# Reshaping a minibinder against an Ancylostoma Kelch repeat protein

The target, an Ancylostoma Kelch repeat protein, possibly a single domain: MGGRRSIEVLRLSSVERFDPRIGRWVQMPPMRKQRAFFGAAVMGGKIYVCGGSSQIERGELSDVECFDAKSMRWSAVAPMLTPVSCAAVVSHGKEIYVIGG

The starting binder, 93 residues long: QLVKQASGKEAKKLRKIARKRRKELKKQFKETLKNPAVSEKLKGIRIVKIIASVGILQNEKDPGDSYFFWFDPDGSLSLESFIPADELAKRLQ

Backbone model:
């Protein structure tokens, strides 16, 4: 019996958009860092992705990135004080809150 | 500091807000999930978790509006909308 293996989670930076006009997924600008298990929230028309884990960075991330739909760009934002993954992320009172991990 | 880390009582309050937002977005997103091209892609992503960590789904009723999605550690779909919640609710009636 070859051991049953769970598919390992690859931490990717790629982003795709479904375009209902053509019924297809198309590539979008990728995140700046490879990450999974991040949290995200929208504030001020921008998406903030916070933390997560990365195989390249080998561990949990304190990094925060912001996607601006007007410029179609990801940019770095001031990082969190403590790296976290699997955290809840929510916008409230014009701020982004990261909870747990 | 735009991004803050919360704990204690504040974190409990904020988790409740996050859960309510998630439920609302899933309800508003329900029709889009019926599209086979979307649902098949999301099932594939969940099974593997490795092909794409994030995506953007356009709203079928307004192609200029989009949802940002990702998968939580438990494999659940999470969503956010670029449109303010009150405006989106009006559109989805």
């Amino acid at each position: 019996m070859g051991g049953r293996r769970s598919i390992e989670v690859l931490r990717l930076s790629s982003v795709e958009r479904f375009d209902p006009r053509i019924g297809r997924w198309v590539q979008m600008p990728p995140m700046r860092k490879q990450r999974a298990f991040f949290g995200a929230a929208v504030m001020g028309g921008k998406i903030y992705v916070c933390g997560g884990s990365s195989q390249i960075e080998r561990g949990e991330l304190s990094d925060v990135e912001c996607f601006d739909a007007k410029s179609m760009r990801w940019s770095a934002v001031a990082p969190m004080l403590t790296p976290v993954s699997c955290a809840a992320v929510v916008s409230h009172g014009k701020e982004i809150y990261v909870i747990g991990g | 500091q735009l991004v803050k880390q919360a704990s204690g009582k504040e974190a409990k309050k904020l988790r409740k807000i996050a859960r309510k937002r998630r439920k609302e977005l899933k309800k508003q997103f329900k029709e889009t999930l019926k599209n086979p091209a979307v649902s098949e892609k999301l099932k594939g992503i969940r099974i593997v978790k490795i092909i794409a960590s994030v995506g953007i789904l356009q709203n079928e009723k307004d192609p200029g509006d989009s949802y940002f999605f990702w998968f939580d550690p438990d494999g659940s779909l999470s969503l956010e909308s670029f449109i303010p919640a009150d405006e989106l609710a009006k559109r989805l009636q």

In the starting model, the binder's first strand paired with the target backbone at I96 and V98, while its first helix covered target V90, H92 and I99. Its second helix met target E16, F18 and W25, and its later strands lay over a largely hydrophobic surface that included target F38, A40 and I47.

All structures and binding effects were computed rather than measured. Each design was built on, and compared with, the best so far, called the reference.

## 1. K41E/V54I/E80R

Checked in silico, K41E/V54I/E80R looked like a downgrade. No reliable pose emerged. Binder K41 had formed a salt bridge with target E16, so glutamate may have turned attraction into repulsion, though the other changes could also have contributed.

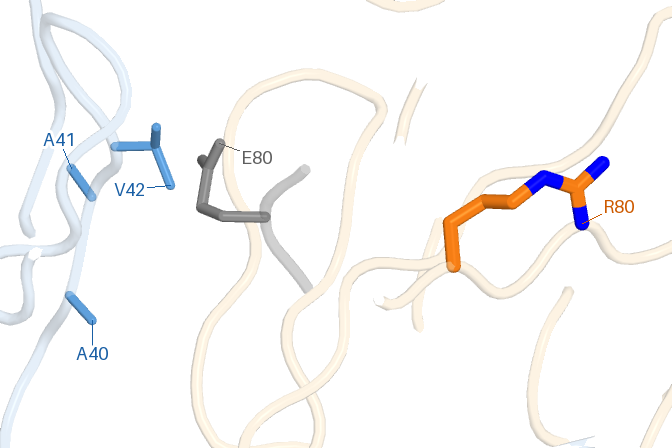
E80R, overlaid on the earlier pose near target A40, A41 and V42, with the old side chain gray, the new one orange and target residues blue. Throughout, dashed lines are the polar contacts of just the one model drawn; a bond that most other predictions lack is treated as absent in the text.

## 2. N35D/A37V

Against the reference, N35D/A37V was predicted to bind more weakly. Both original residues had rested against target F18, and the variant could not be placed with confidence. A charged aspartate beside that ring may have been costly.

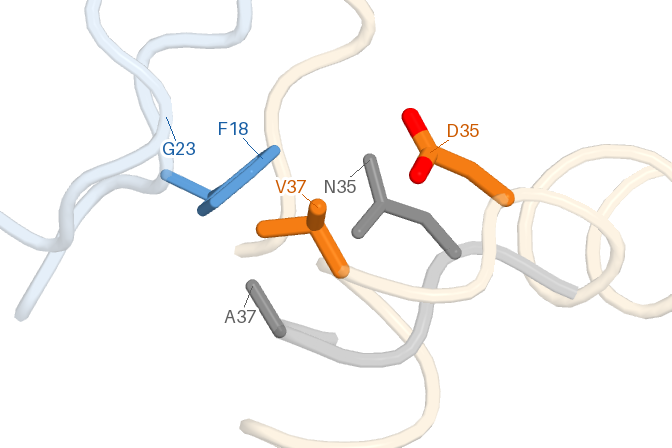
A37V and N35D, overlaid on the earlier pose near target F18 and G23.

## 3. V3Y/V38S

The V3Y/V38S changes compromised predicted affinity. Binder V3 had sat among target C50, V64, M80 and I96, where tyrosine was perhaps too bulky, and serine offered target F18 less hydrophobic surface. The new pose was too uncertain to test either idea.

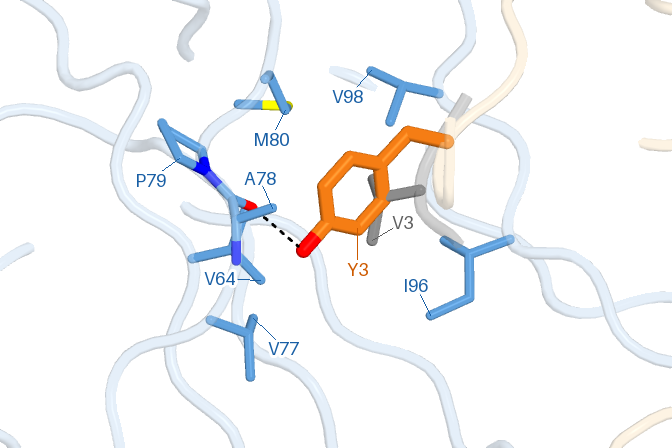
V3Y among target residues including V64, M80, I96 and V98.

## 4. G55S/S81Q

For G55S/S81Q, the computed call was no real difference. Both positions had only grazed the target, and neither new residue held a contact. The pose shifted, parting binder V54 and W70 from target F38, and the starting design remained the reference.

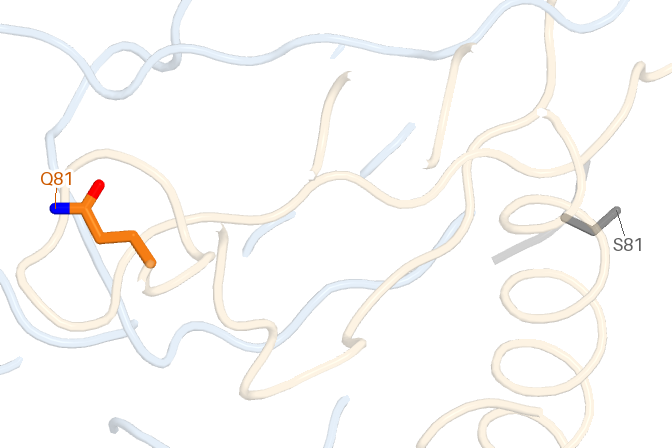
S81Q, with the old binder overlaid on the new pose.

## 5. S53D/V54R/Q58R

Adding S53D/V54R/Q58R left modelled binding about the same. In a shifted pose, binder R54 hydrogen-bonded to the backbone of target F38 and traded target V15 for A40, while binder D53 and R58 made little or no contact. None of the changes was kept.

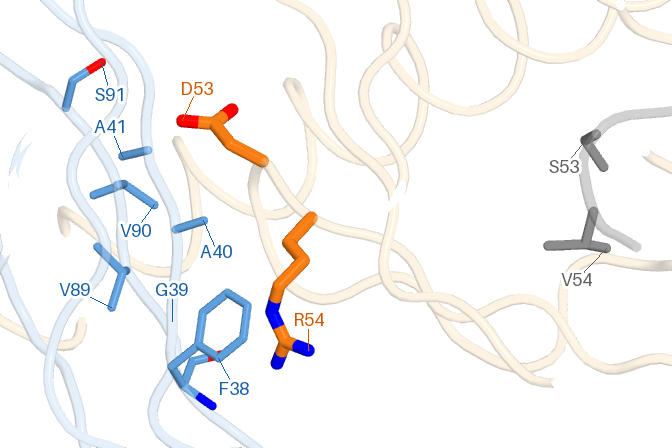
V54R and S53D near target F38, A40 and V89, with the old binder overlaid on the new pose.

## 6. A37V/I50V/E80K

By prediction, A37V/I50V/E80K left the binder holding the target far more tightly. The pose shifted: where binder E80 had lain against target A41 and V42, K80 hydrogen-bonded to the backbone of target L12 and R35 and ran along V15, M31 and F38. Lysine plausibly suited this spot, offering a hydrocarbon stem to nonpolar side chains and an amine to carbonyls.

Binder V37 still touched target F18 but lost the backbone bond to W25, and binder V50 let go of target V9. No change was isolated, and design 1, with E80R, suggested that positive charge was no guarantee. This design became the reference.

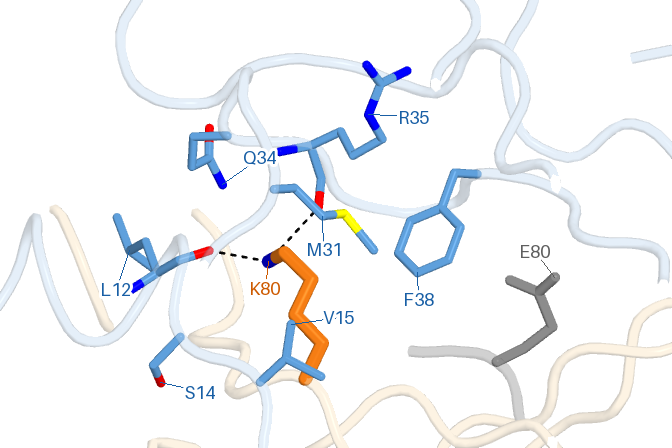
E80K near target L12, V15, M31, R35 and F38, with the old binder overlaid on the new pose.

## 7. Q1R/K41Y/L79F

In silico, Q1R/K41Y/L79F looked like a large downgrade. Binder Y41 replaced the salt bridge to target E16 with a hydrogen bond. Binder F79 stayed paired with that same glutamate's backbone, and R1 gained a bond to the backbone of target P79. The lost charge pair or the added bulk beside target W25 may have outweighed that gain.

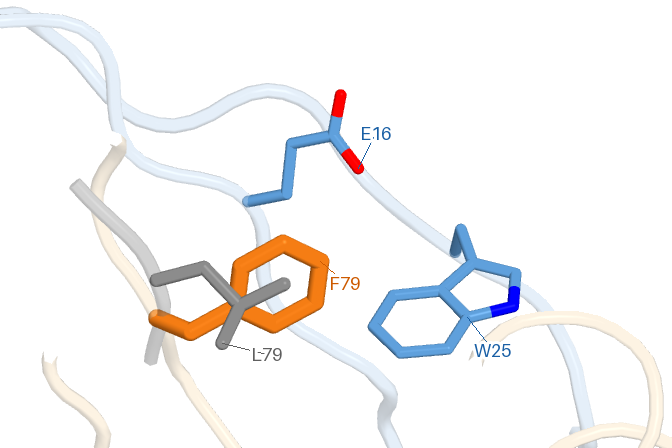
L79F beside target E16 and W25.

## 8. S53P/F71V/L88H

Compared with the reference, S53P/F71V/L88H bound far more weakly in the model. Binder P53 settled against target A40, A41 and V89, but its neighbors I51 and A52 left target A88, and binder H88 lacked leucine's contact with target L12. Proline may have distorted the loop; position 71 had made little contact anyway.

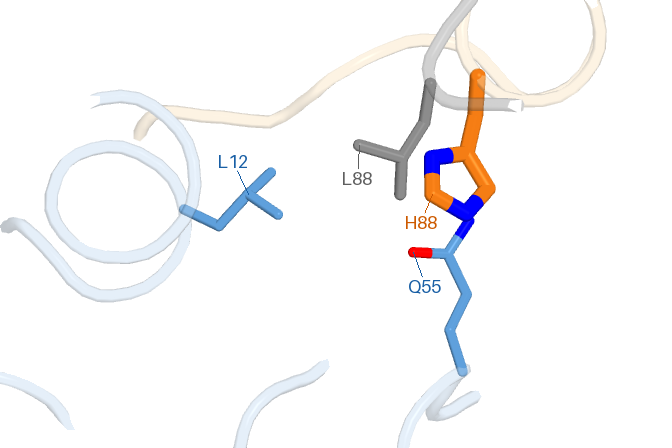
L88H near target L12 and Q55.

## 9. V37L/L77V/L79V

V37L/L77V/L79V sharply reduced predicted affinity. Binder positions 77 and 79 kept their backbone pairing with target F18 and E16, but V77 no longer reached target W25. Valine was probably too short there, and binder L37's added contacts with target G23 and W25 did not compensate.

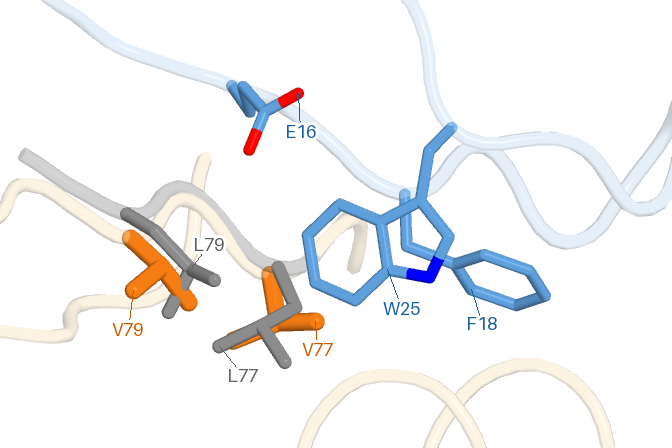
L79V and L77V beside target E16, F18 and W25.

## 10. K41L/F68A/L92Y

The computed verdict on K41L/F68A/L92Y was far worse. Each change removed something: binder L41 lost the salt bridge to target E16, binder A68 lost target A36 and F37, and binder Y92 left target R5 and E8. Their costs could not be separated.

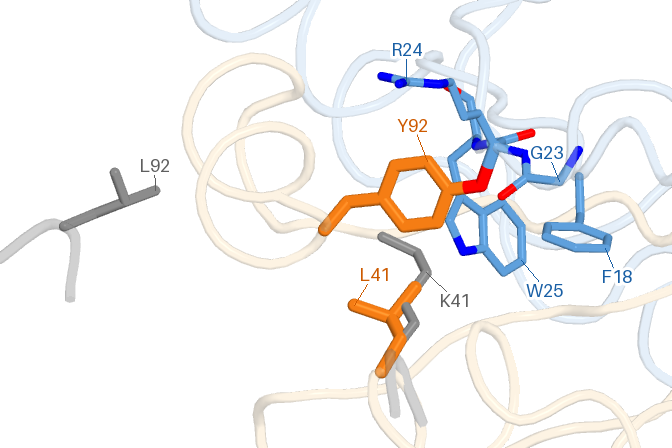
L92Y and K41L with target F18, G23, R24 and W25, the old binder overlaid on the new pose.

## 11. F68I/S78V

Adding F68I/S78V was expected to make little difference to binding. Binder I68 kept target A36 and F38 but lost F37, while binder V78 leaned on target M28. Small gains and losses may have cancelled, and the reference stood.

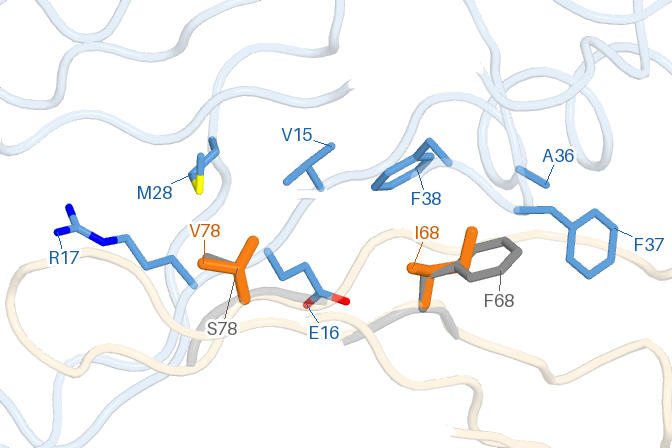
F68I and S78V among target residues including M28, A36, F37 and F38.

## 12. K4R/K41Q

K4R/K41Q probably loosened binding, according to the prediction. Binder R4 reproduced lysine's contacts, including the salt bridge to target E95. Binder Q41 stayed against target W25 but lost the bridge to E16, making it the likelier cause.

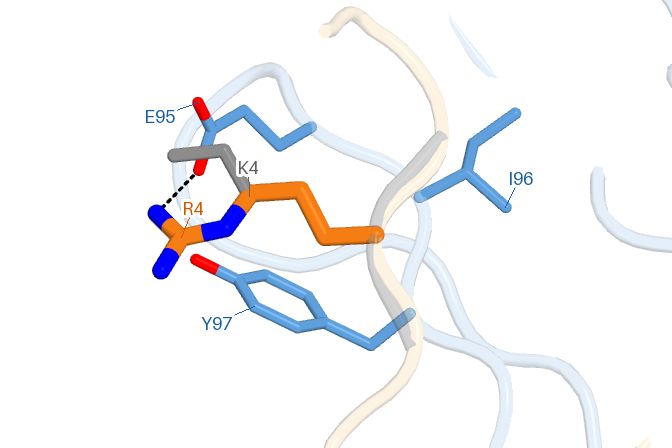
K4R beside target E95, I96 and Y97.

## 13. L2V/L77V

Checked computationally, L2V/L77V looked like a major downgrade. Both valines preserved backbone pairing, but binder V2 lost target M43 and binder V77 again lost target W25. Strand pairing apparently needed the support of leucine's longer reach at one or both positions.

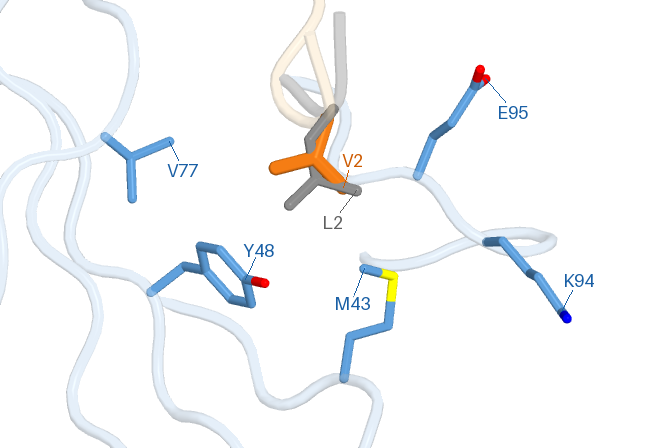
L2V near target residues including M43 and Y48.

## 14. R21N/S78V/I83A

R21N/S78V/I83A and the reference were predicted to bind about equally. Binder A83 largely withdrew from target L12 and Q55, and binder N21 remained peripheral. Binder V78 met target M28, and binder L88 and R91 met target F37, perhaps offsetting the loss. The changes were not kept.

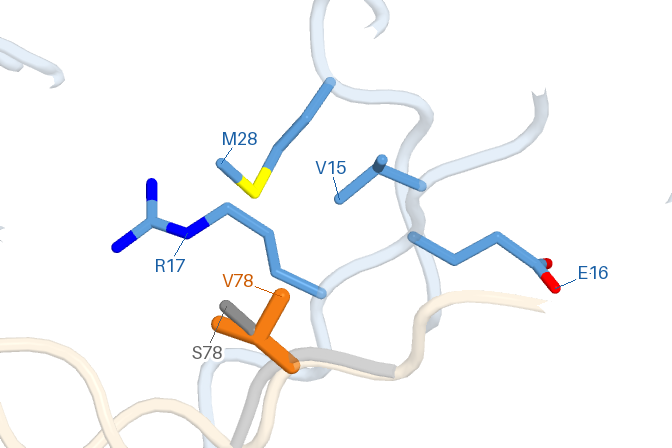
S78V near target V15, E16, R17 and M28.

## 15. Q5G/V37A/I51K

Q5G/V37A/I51K severely compromised computed affinity, leaving no trustworthy pose. Glycine removed the side chain with which binder Q5 had bonded to the backbone of target L81 and T82. I51K put a charge where isoleucine had touched target C86 and A88. Either could have mattered, as could the reversion beside target F18.

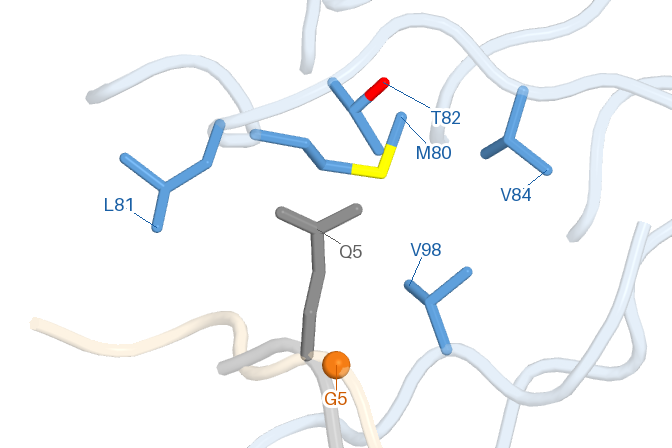
Q5G near target M80, L81, T82, V84 and V98.

## 16. K41M/L79V/R91T

For K41M/L79V/R91T, the predicted call was far worse. R91T removed a positive charge near target R11, and binder V79 kept leucine's contacts. Binder M41 still touched target W25 but could not form a salt bridge with E16, again a plausible source of the loss.

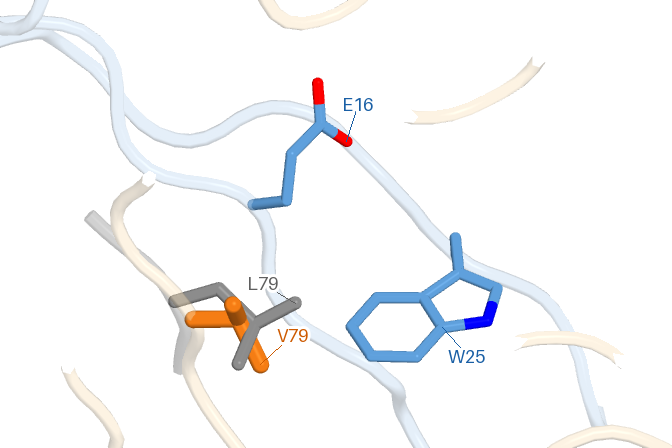
L79V beside target E16 and W25.

## 17. L33K/I45A

Adding L33K/I45A was predicted to tighten binding. Neither position held a target contact before or after, so direct contacts did not explain the gain. Elsewhere, binder E87, L88 and R91 closed on target F37 while some other contacts lapsed, suggesting an indirect effect. Both changes were kept.

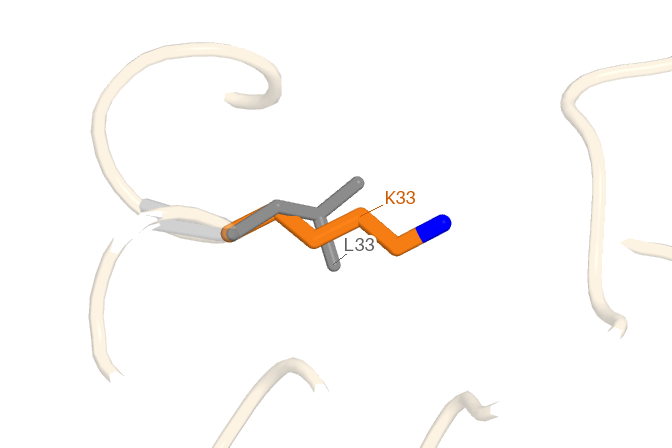
L33K, with no target residue near enough to draw.

## The best design and what the target wants

Design 17 was the best overall. It carried L33K/A37V/I45A/I50V/E80K, had a confidently modelled interface, and was predicted to bind far better than the start.

Its sequence: QLVKQASGKEAKKLRKIARKRRKELKKQFKETKKNPVVSEKLKGARIVKVIASVGILQNEKDPGDSYFFWFDPDGSLSLKSFIPADELAKRLQ

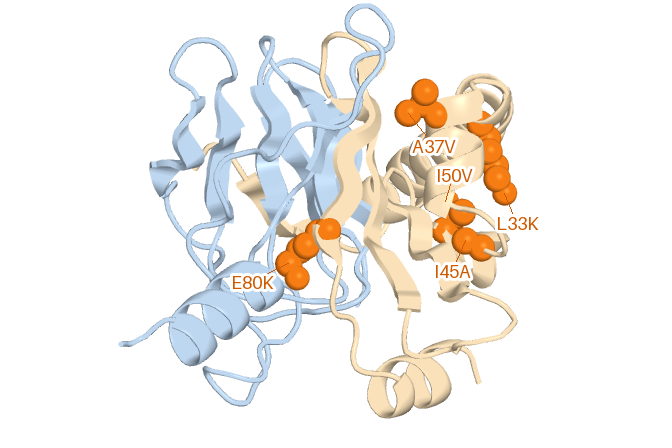
The final complex, with the target pale blue, the binder pale orange and side chains that differ from the start as orange spheres.

The predictions favored a binder that paired with two target strands: binder residues 2, 4 and 6 along target I96 and V98, and binder 77 and 79 along target F18 and E16. Because changes always came in groups, the side-chain preferences remained inferences.

On the binder's first strand and just before it, the favored residues were leucine at 2, compact valine at 3 and hydrogen-bonding glutamine at 5. Around target W25 they were leucines at binder 77 and 79 and lysine at 41, bridging to target E16; every design replacing that lysine fared worse. Around target F37 and F38, the predictions favored hydrophobic cover from binder 54, 68, 70 and 88, with lysine at 80 reaching the target backbone. They argued against losing the charge at binder 41, shortening the strand-pairing leucines, and putting bulk or charge into snug hydrophobic contacts such as those at binder 3 and 51.